A tryptophan, set among the strands of the aromatic hydrocarbon utilization transcriptional regulator CatR, was the most distinctive residue of a site that also took in neighbouring loops and one face of a helix. A 64-residue minibinder met this surface with two strands, loops and a helix of its own. Nothing was measured: all structures and outcomes here were computed predictions.

Target sequence: MDVELRHLRSLVEVVDSGTFTDAGIELGISQTAVSRNVAALESLLGVRLLHRTTRSVDLTAAGERVLRHARRALAVVADMRHDAAAGASTIRIGYAWSALGKHTPEFQRRWAAALPFHELQLTRTNTSTAGLAEGTSDLAILRRVPDTKGLELVLIGAEKRYCALSVDDPLAAKRTVTLAQVATSALAIDHCTGSTRLDLWADGSQPPNTIPTNDIDDWLTVIGSGDARGITAESTAHQYRRQGITYRAVRDASPVPVYAAWAKNDPPAMLQDIITLLAGLYR

Starting binder: MKTKEEIEKEIEEIEKKLIELAEKYKGRVVPIGDDDDIGVIYDKEKADDIEKIELLQFELMKLR

Modelled complex:
Amino acid sequence: MDVELRHLRSLVEVVDSGTFTDAGIELGISQTAVSRNVAALESLLGVRLLHRTTRSVDLTAAGERVLRHARRALAVVADMRHDAAAGASTIRIGYAWSALGKHTPEFQRRWAAALPFHELQLTRTNTSTAGLAEGTSDLAILRRVPDTKGLELVLIGAEKRYCALSVDDPLAAKRTVTLAQVATSALAIDHCTGSTRLDLWADGSQPPNTIPTNDIDDWLTVIGSGDARGITAESTAHQYRRQGITYRAVRDASPVPVYAAWAKNDPPAMLQDIITLLAGLYR
Amino acid sequence: MKTKEEIEKEIEEIEKKLIELAEKYKGRVVPIGDDDDIGVIYDKEKADDIEKIELLQFELMKLR
């Protein structure tokens, strides 16, 4: 018996979901089937990939190496499906929270004029590479450099930082805020797709605690309840207006970098033209 | 308030530093945007200090 895609999908989903039960829900199969697929993979490779504990799923050293290969293989299959369905004329651009904010309509107009033989697809993918590692995008708009290897990046622009607040937050009475003021409360932070890291503050001036969140809606819910403040890019403040939440510019924060990124060994068609169009929006 | 000539000289100095860093880290200098602006395409794994490249590019954006 040979290594099959269902084995690889099960391994990846167990790691991404954190439990065999949740992986089964995501894959539309039983937890028992997920467990059998991972066990089959371990038997075929002759090594254990996971430490089996009662509390968590932990990768072995071999599991970490195999996981990287499994993700790459699944990404190639996703690319194959894309190429079969859409053809080479479609360029998929991924983003996690916001694409280009207020610039997105102008980008689409400039694309149509400059690249009439290539279809633009903007795809929201809430992952650190906005679809590059998953094989769902050819180029990504990122506001944070991901840990993923094998990427090339170019800085296309910068955006002001904004603090997201409950309307009942005392800081909502101010026109602008400082990093020190924001740090007097907990910080809602998305470590995977958010634009903000704790190194925005100097040592000793960081928020007293953080509340981890999984996406923009979760992040806004935590902030709207008054349990935390958030810091984000101008594009988020523009695109994600919500009752009970207000935004204030953070006047002493460094700007949010905006990158275009792609796989270094598989750049999209028309890369230079795309970079020129994107950067031109941030002038 | 700085003169147009003073701003253009600052831009040239920053671009020179950016080109030197790109060569050091084997990045690629490319045209970017509509008016002779340059950017650096870099391999994430080869750049020792992406922050220096970012700081220089942020300074260029302030001057424009």

Each round mutated the best binder so far, the incumbent. With E54D introduced in round 1, the predicted affinity of the binder for the target rose. On the binder's second helix, aspartate hydrogen-bonded to and rested against target Y259, just as glutamate had, while binder I50 newly reached target V145. The shorter side chain may have let the helix settle better without giving up its polar contact. E54D was carried forward.

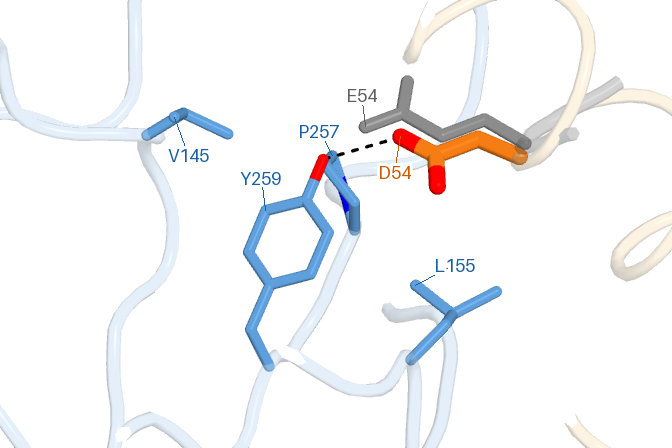
E54D beside target V145, L155, P257 and Y259, with the old side chain gray, the new one orange and target residues blue. These views use one predicted model apiece and draw its polar contacts as dashes; the text counts only contacts that most of the models share.

When Y42V was introduced in round 2, modelled binding improved. This position on the binder's second strand paired backbone to backbone with target L153, and both tyrosine and valine leaned on that leucine. Binder I50 now touched it too. Valine, compact and well suited to strands, perhaps left more room for this shared nonpolar contact. The variant became the incumbent.

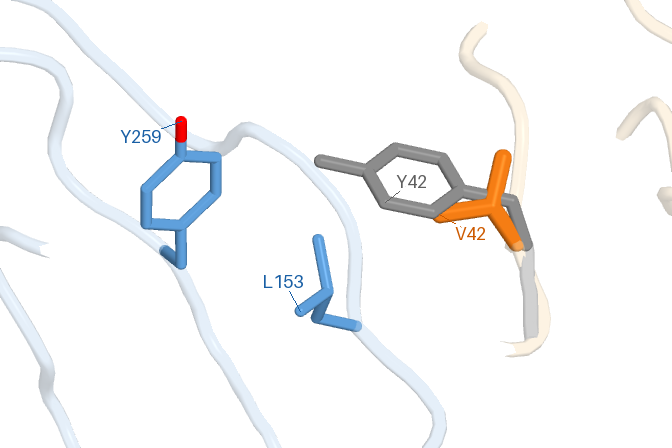
Y42V with target L153 and Y259.

In round 3, the interaction made by the V42A and K44E variant lost predicted strength against the incumbent. Alanine kept the backbone bond to target L153 but no longer packed against it. In the adjoining binder loop, K44 had lain along target V145 and P146 and hydrogen-bonded to the backbone of P146, D147 and T148. Glutamate lost these contacts, keeping the backbone bond to target L151 and settling against that residue. This round alone could not divide the blame, and both mutations were dropped.

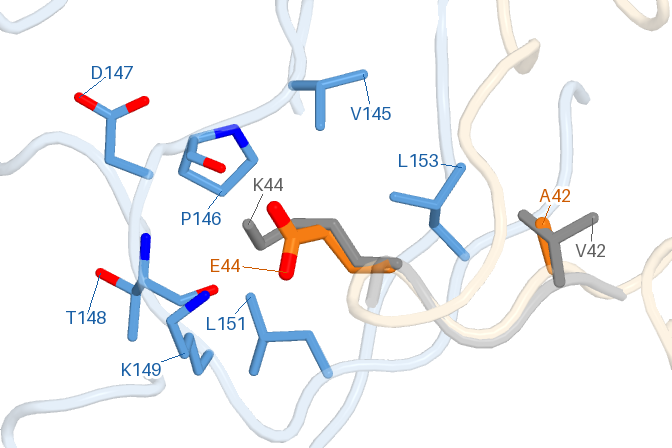
V42A and K44E with target V145 through K149, L151 and L153.

With K44E introduced alone in round 4, predicted affinity held steady. The hydrogen bonds to the target loop disappeared again, but glutamate kept its backbone pairing and lay against target V145, L151 and L153, which may have compensated. That pointed to V42A as the cost in round 3, at least alongside K44E. The incumbent kept its lysine.

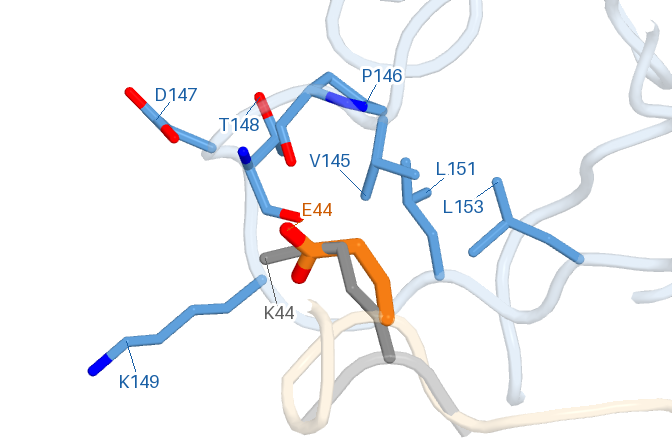
K44E with target V145 through K149, L151 and L153.

When V42W was introduced in round 5, computed binding was left essentially unchanged. Tryptophan preserved the backbone bond to target L153 but, like alanine, lost the packing there. Elsewhere, binder E51 formed a salt bridge with target R197, and binder D54 and M61 reached target L155, possibly offsetting the loss. Valine stayed.

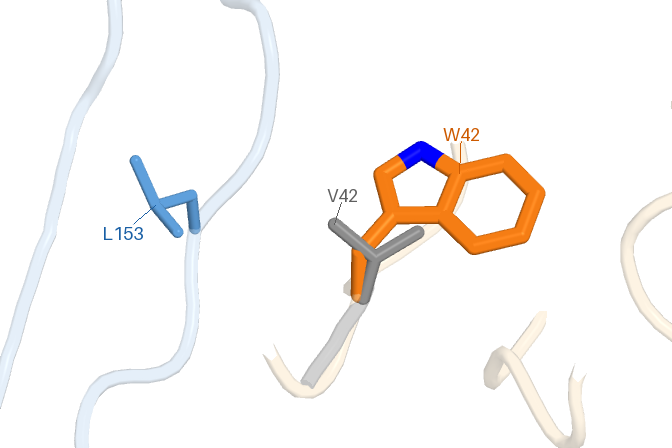
V42W next to target L153.

The interaction made by round 6's D37N and I41M variant was predicted to be far weaker than the incumbent's. Binder loop residue D37 had formed a salt bridge with target R283, whereas neutral asparagine found no lasting partner. On the binder's second strand, I41 had nestled against target E152, V154 and the tryptophan, W262; methionine touched only W262. Either loss could have mattered, and a new contact between binder M61 and target L155 did not make up for them. Neither mutation was kept.

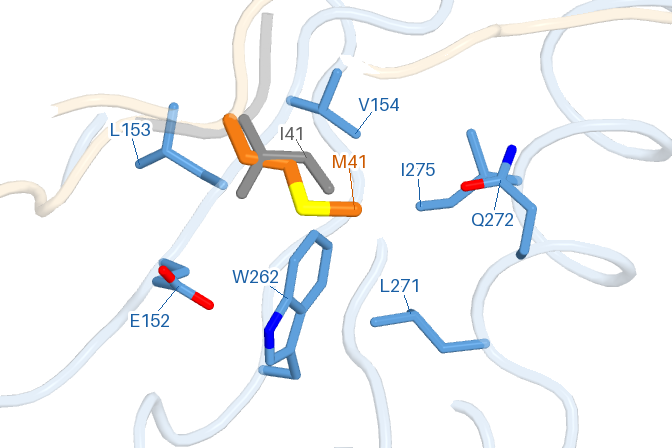
I41M among target E152, V154, W262 and I275.

With I41K introduced in round 7, predicted affinity fell sharply. The binder could not be placed reliably, so there were no new contacts to read. A charged, flexible lysine presumably suited the largely nonpolar patch at target V154 and W262 poorly. The incumbent stood.

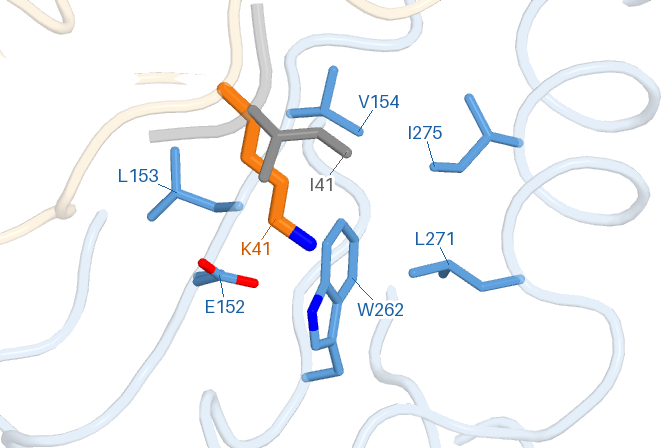
I41K, laid onto the earlier design's pose, with target E152, V154, W262 and I275.

When E45K was introduced in round 8, modelled binding weakened. The binder's loop glutamate had rested on target K149 and hydrogen-bonded to the backbone of target G150. Lysine made no persistent contact, and binder K44 also lost its bond to target T148. Repulsion from target K149 was a plausible cause, and the mutation was discarded.

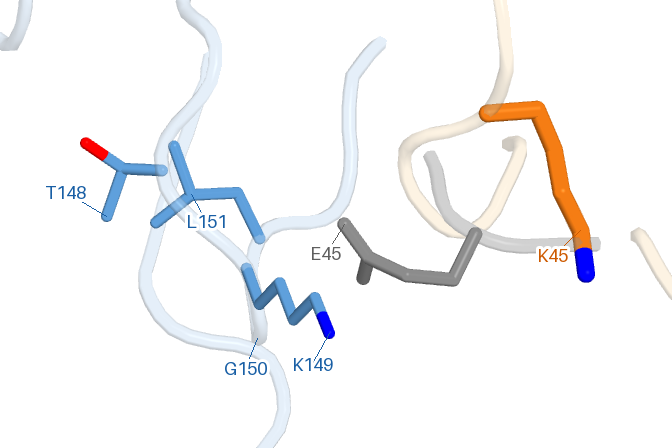
E45K beside target T148, K149, G150 and L151.

In round 9, the I41L variant lost a great deal of predicted binding strength. Isoleucine's contacts with target E152, V154 and W262 gave way to an uncertain binding arrangement. Because leucine has the same size and similar hydrophobicity, the result suggested that the patch was sensitive to shape, down to where the side chain branched. Isoleucine remained.

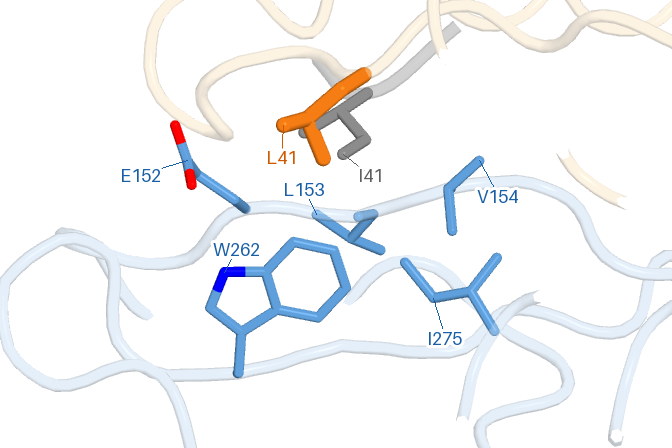
I41L with target E152, V154, W262 and I275.

With I32Q and D37T introduced in round 10, expected affinity stayed level. Both lay in binder loop positions. Glutamine retained isoleucine's contacts with I275 and A279 on the target helix and added a hydrogen bond to the backbone of target L155. Threonine replaced the salt bridge to target R283 with a hydrogen bond and packing. A charge at binder position 37 thus seemed dispensable in this pairing, but the pair was not adopted.

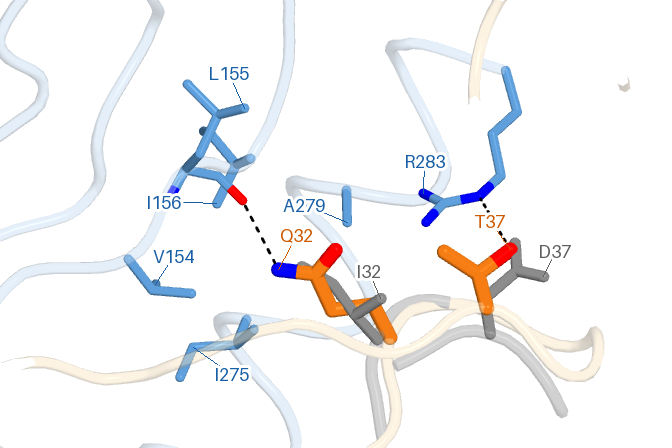
I32Q and D37T with target L155, I275, A279 and R283.

When D54E restored the original glutamate in round 11, predicted binding weakened. The longer side chain still bonded to target Y259 and even added contact with target P257, but binder V42 lost its packing against target L153, and binder I50 left target V145. As in round 1, the shorter acid appeared to let other residues fit better, and it was retained.

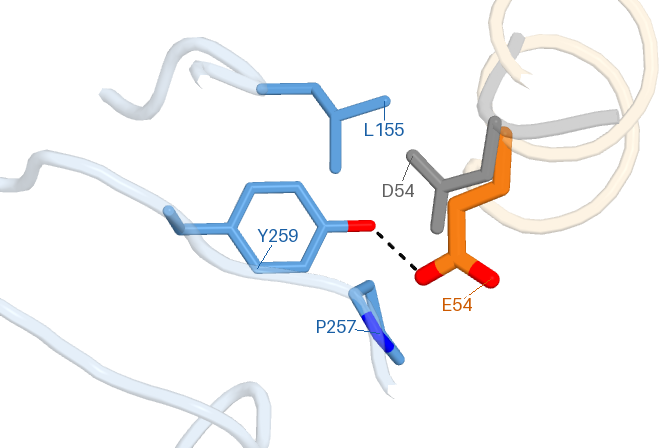
D54E beside target L155, P257 and Y259.

The interaction made by the V42F and D43A variant in round 12 was computed to be much weaker than the incumbent's. No dependable pose emerged. Previously, binder V42 had paired with target L153, and its strand neighbour D43 had formed a salt bridge with target K264. Since tyrosine and tryptophan had both been accommodated at position 42, losing the aspartate was the likelier cause, though neither mutation was tested alone. Both were set aside.

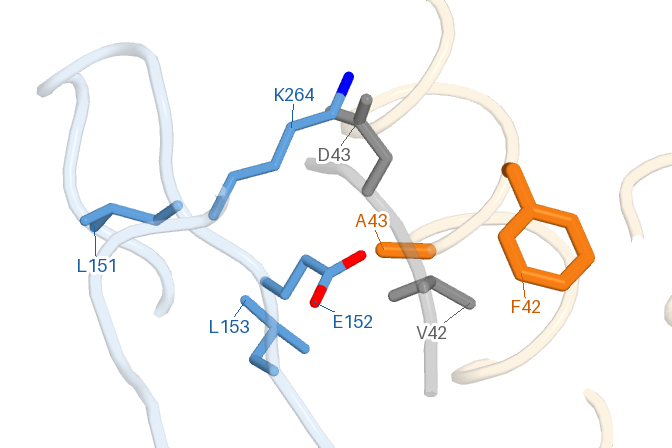
V42F and D43A, laid onto the earlier design's pose, with target L151, E152, L153 and K264.

With I41T introduced in round 13, predicted affinity dropped steeply, and the binder's placement was again unresolved. Threonine branches where isoleucine does but is smaller and polar, so branching alone was apparently not enough to cover target E152, V154 and W262. The incumbent was unchanged.

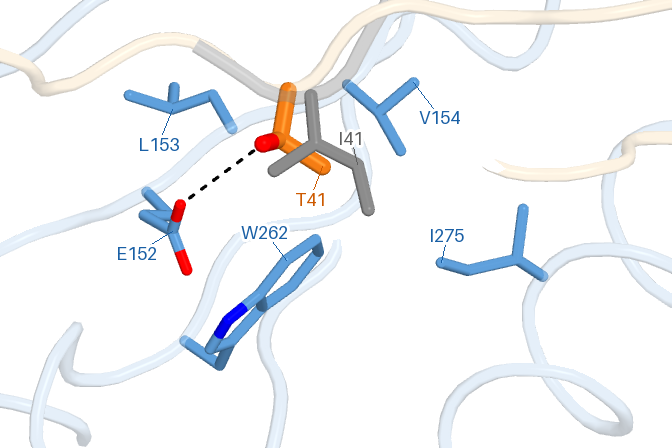
I41T with target E152, V154, W262 and I275.

When I32L and E45D were introduced in round 14, modelled binding improved. Leucine stayed against target A279 while trading target I275 for R283. Aspartate kept glutamate's contacts with target K149 and G150 and added a salt bridge to target K264. Either the shifted packing or the extra charge pair could have helped, and the two were carried forward together.

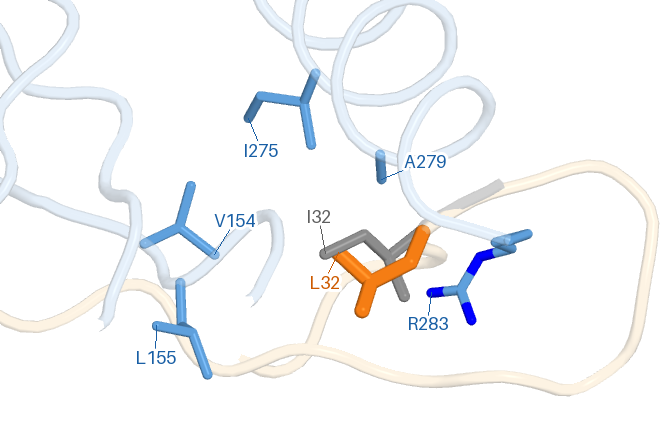
I32L with target V154, L155, I275, A279 and R283.

That variant, carrying I32L, Y42V, E45D and E54D, was the best overall. Its interface was predicted with confidence, and it was expected to bind far better than the starting design.

Final binder: MKTKEEIEKEIEEIEKKLIELAEKYKGRVVPLGDDDDIGVIVDKDKADDIEKIDLLQFELMKLR

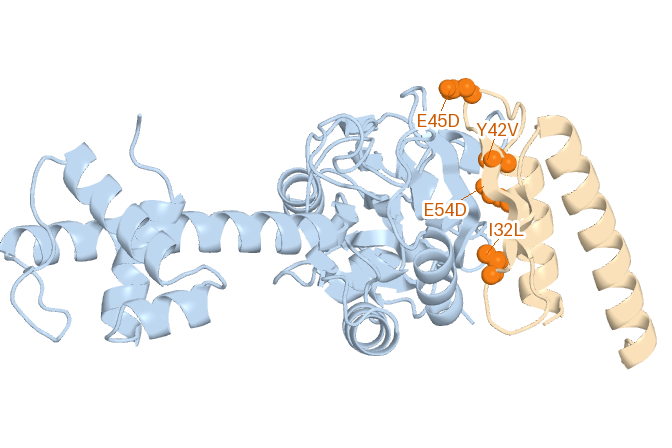
The whole final complex, with the target pale blue, the binder pale orange and the side chains that differ from the start as orange spheres.

The predictions favored, above all, isoleucine at binder position 41, against target E152, V154 and W262. Lysine, leucine and threonine were all very costly there, as was methionine combined with D37N. Next door, they favored valine at 42, pairing with and packing against target L153; tryptophan was tolerated, while tyrosine and probably alanine did worse. Acids at binder 43 and 45 suited the target's K149 and K264, making lysine at 45 and the V42F and D43A pair changes to avoid. At binder 54, aspartate was preferred to glutamate against target Y259. Binder positions 32, 37 and 44 allowed more variety in designs that kept contact with target A279, R283 and the backbone of L151, respectively, and the best prediction combined leucine at 32 with aspartate at 45.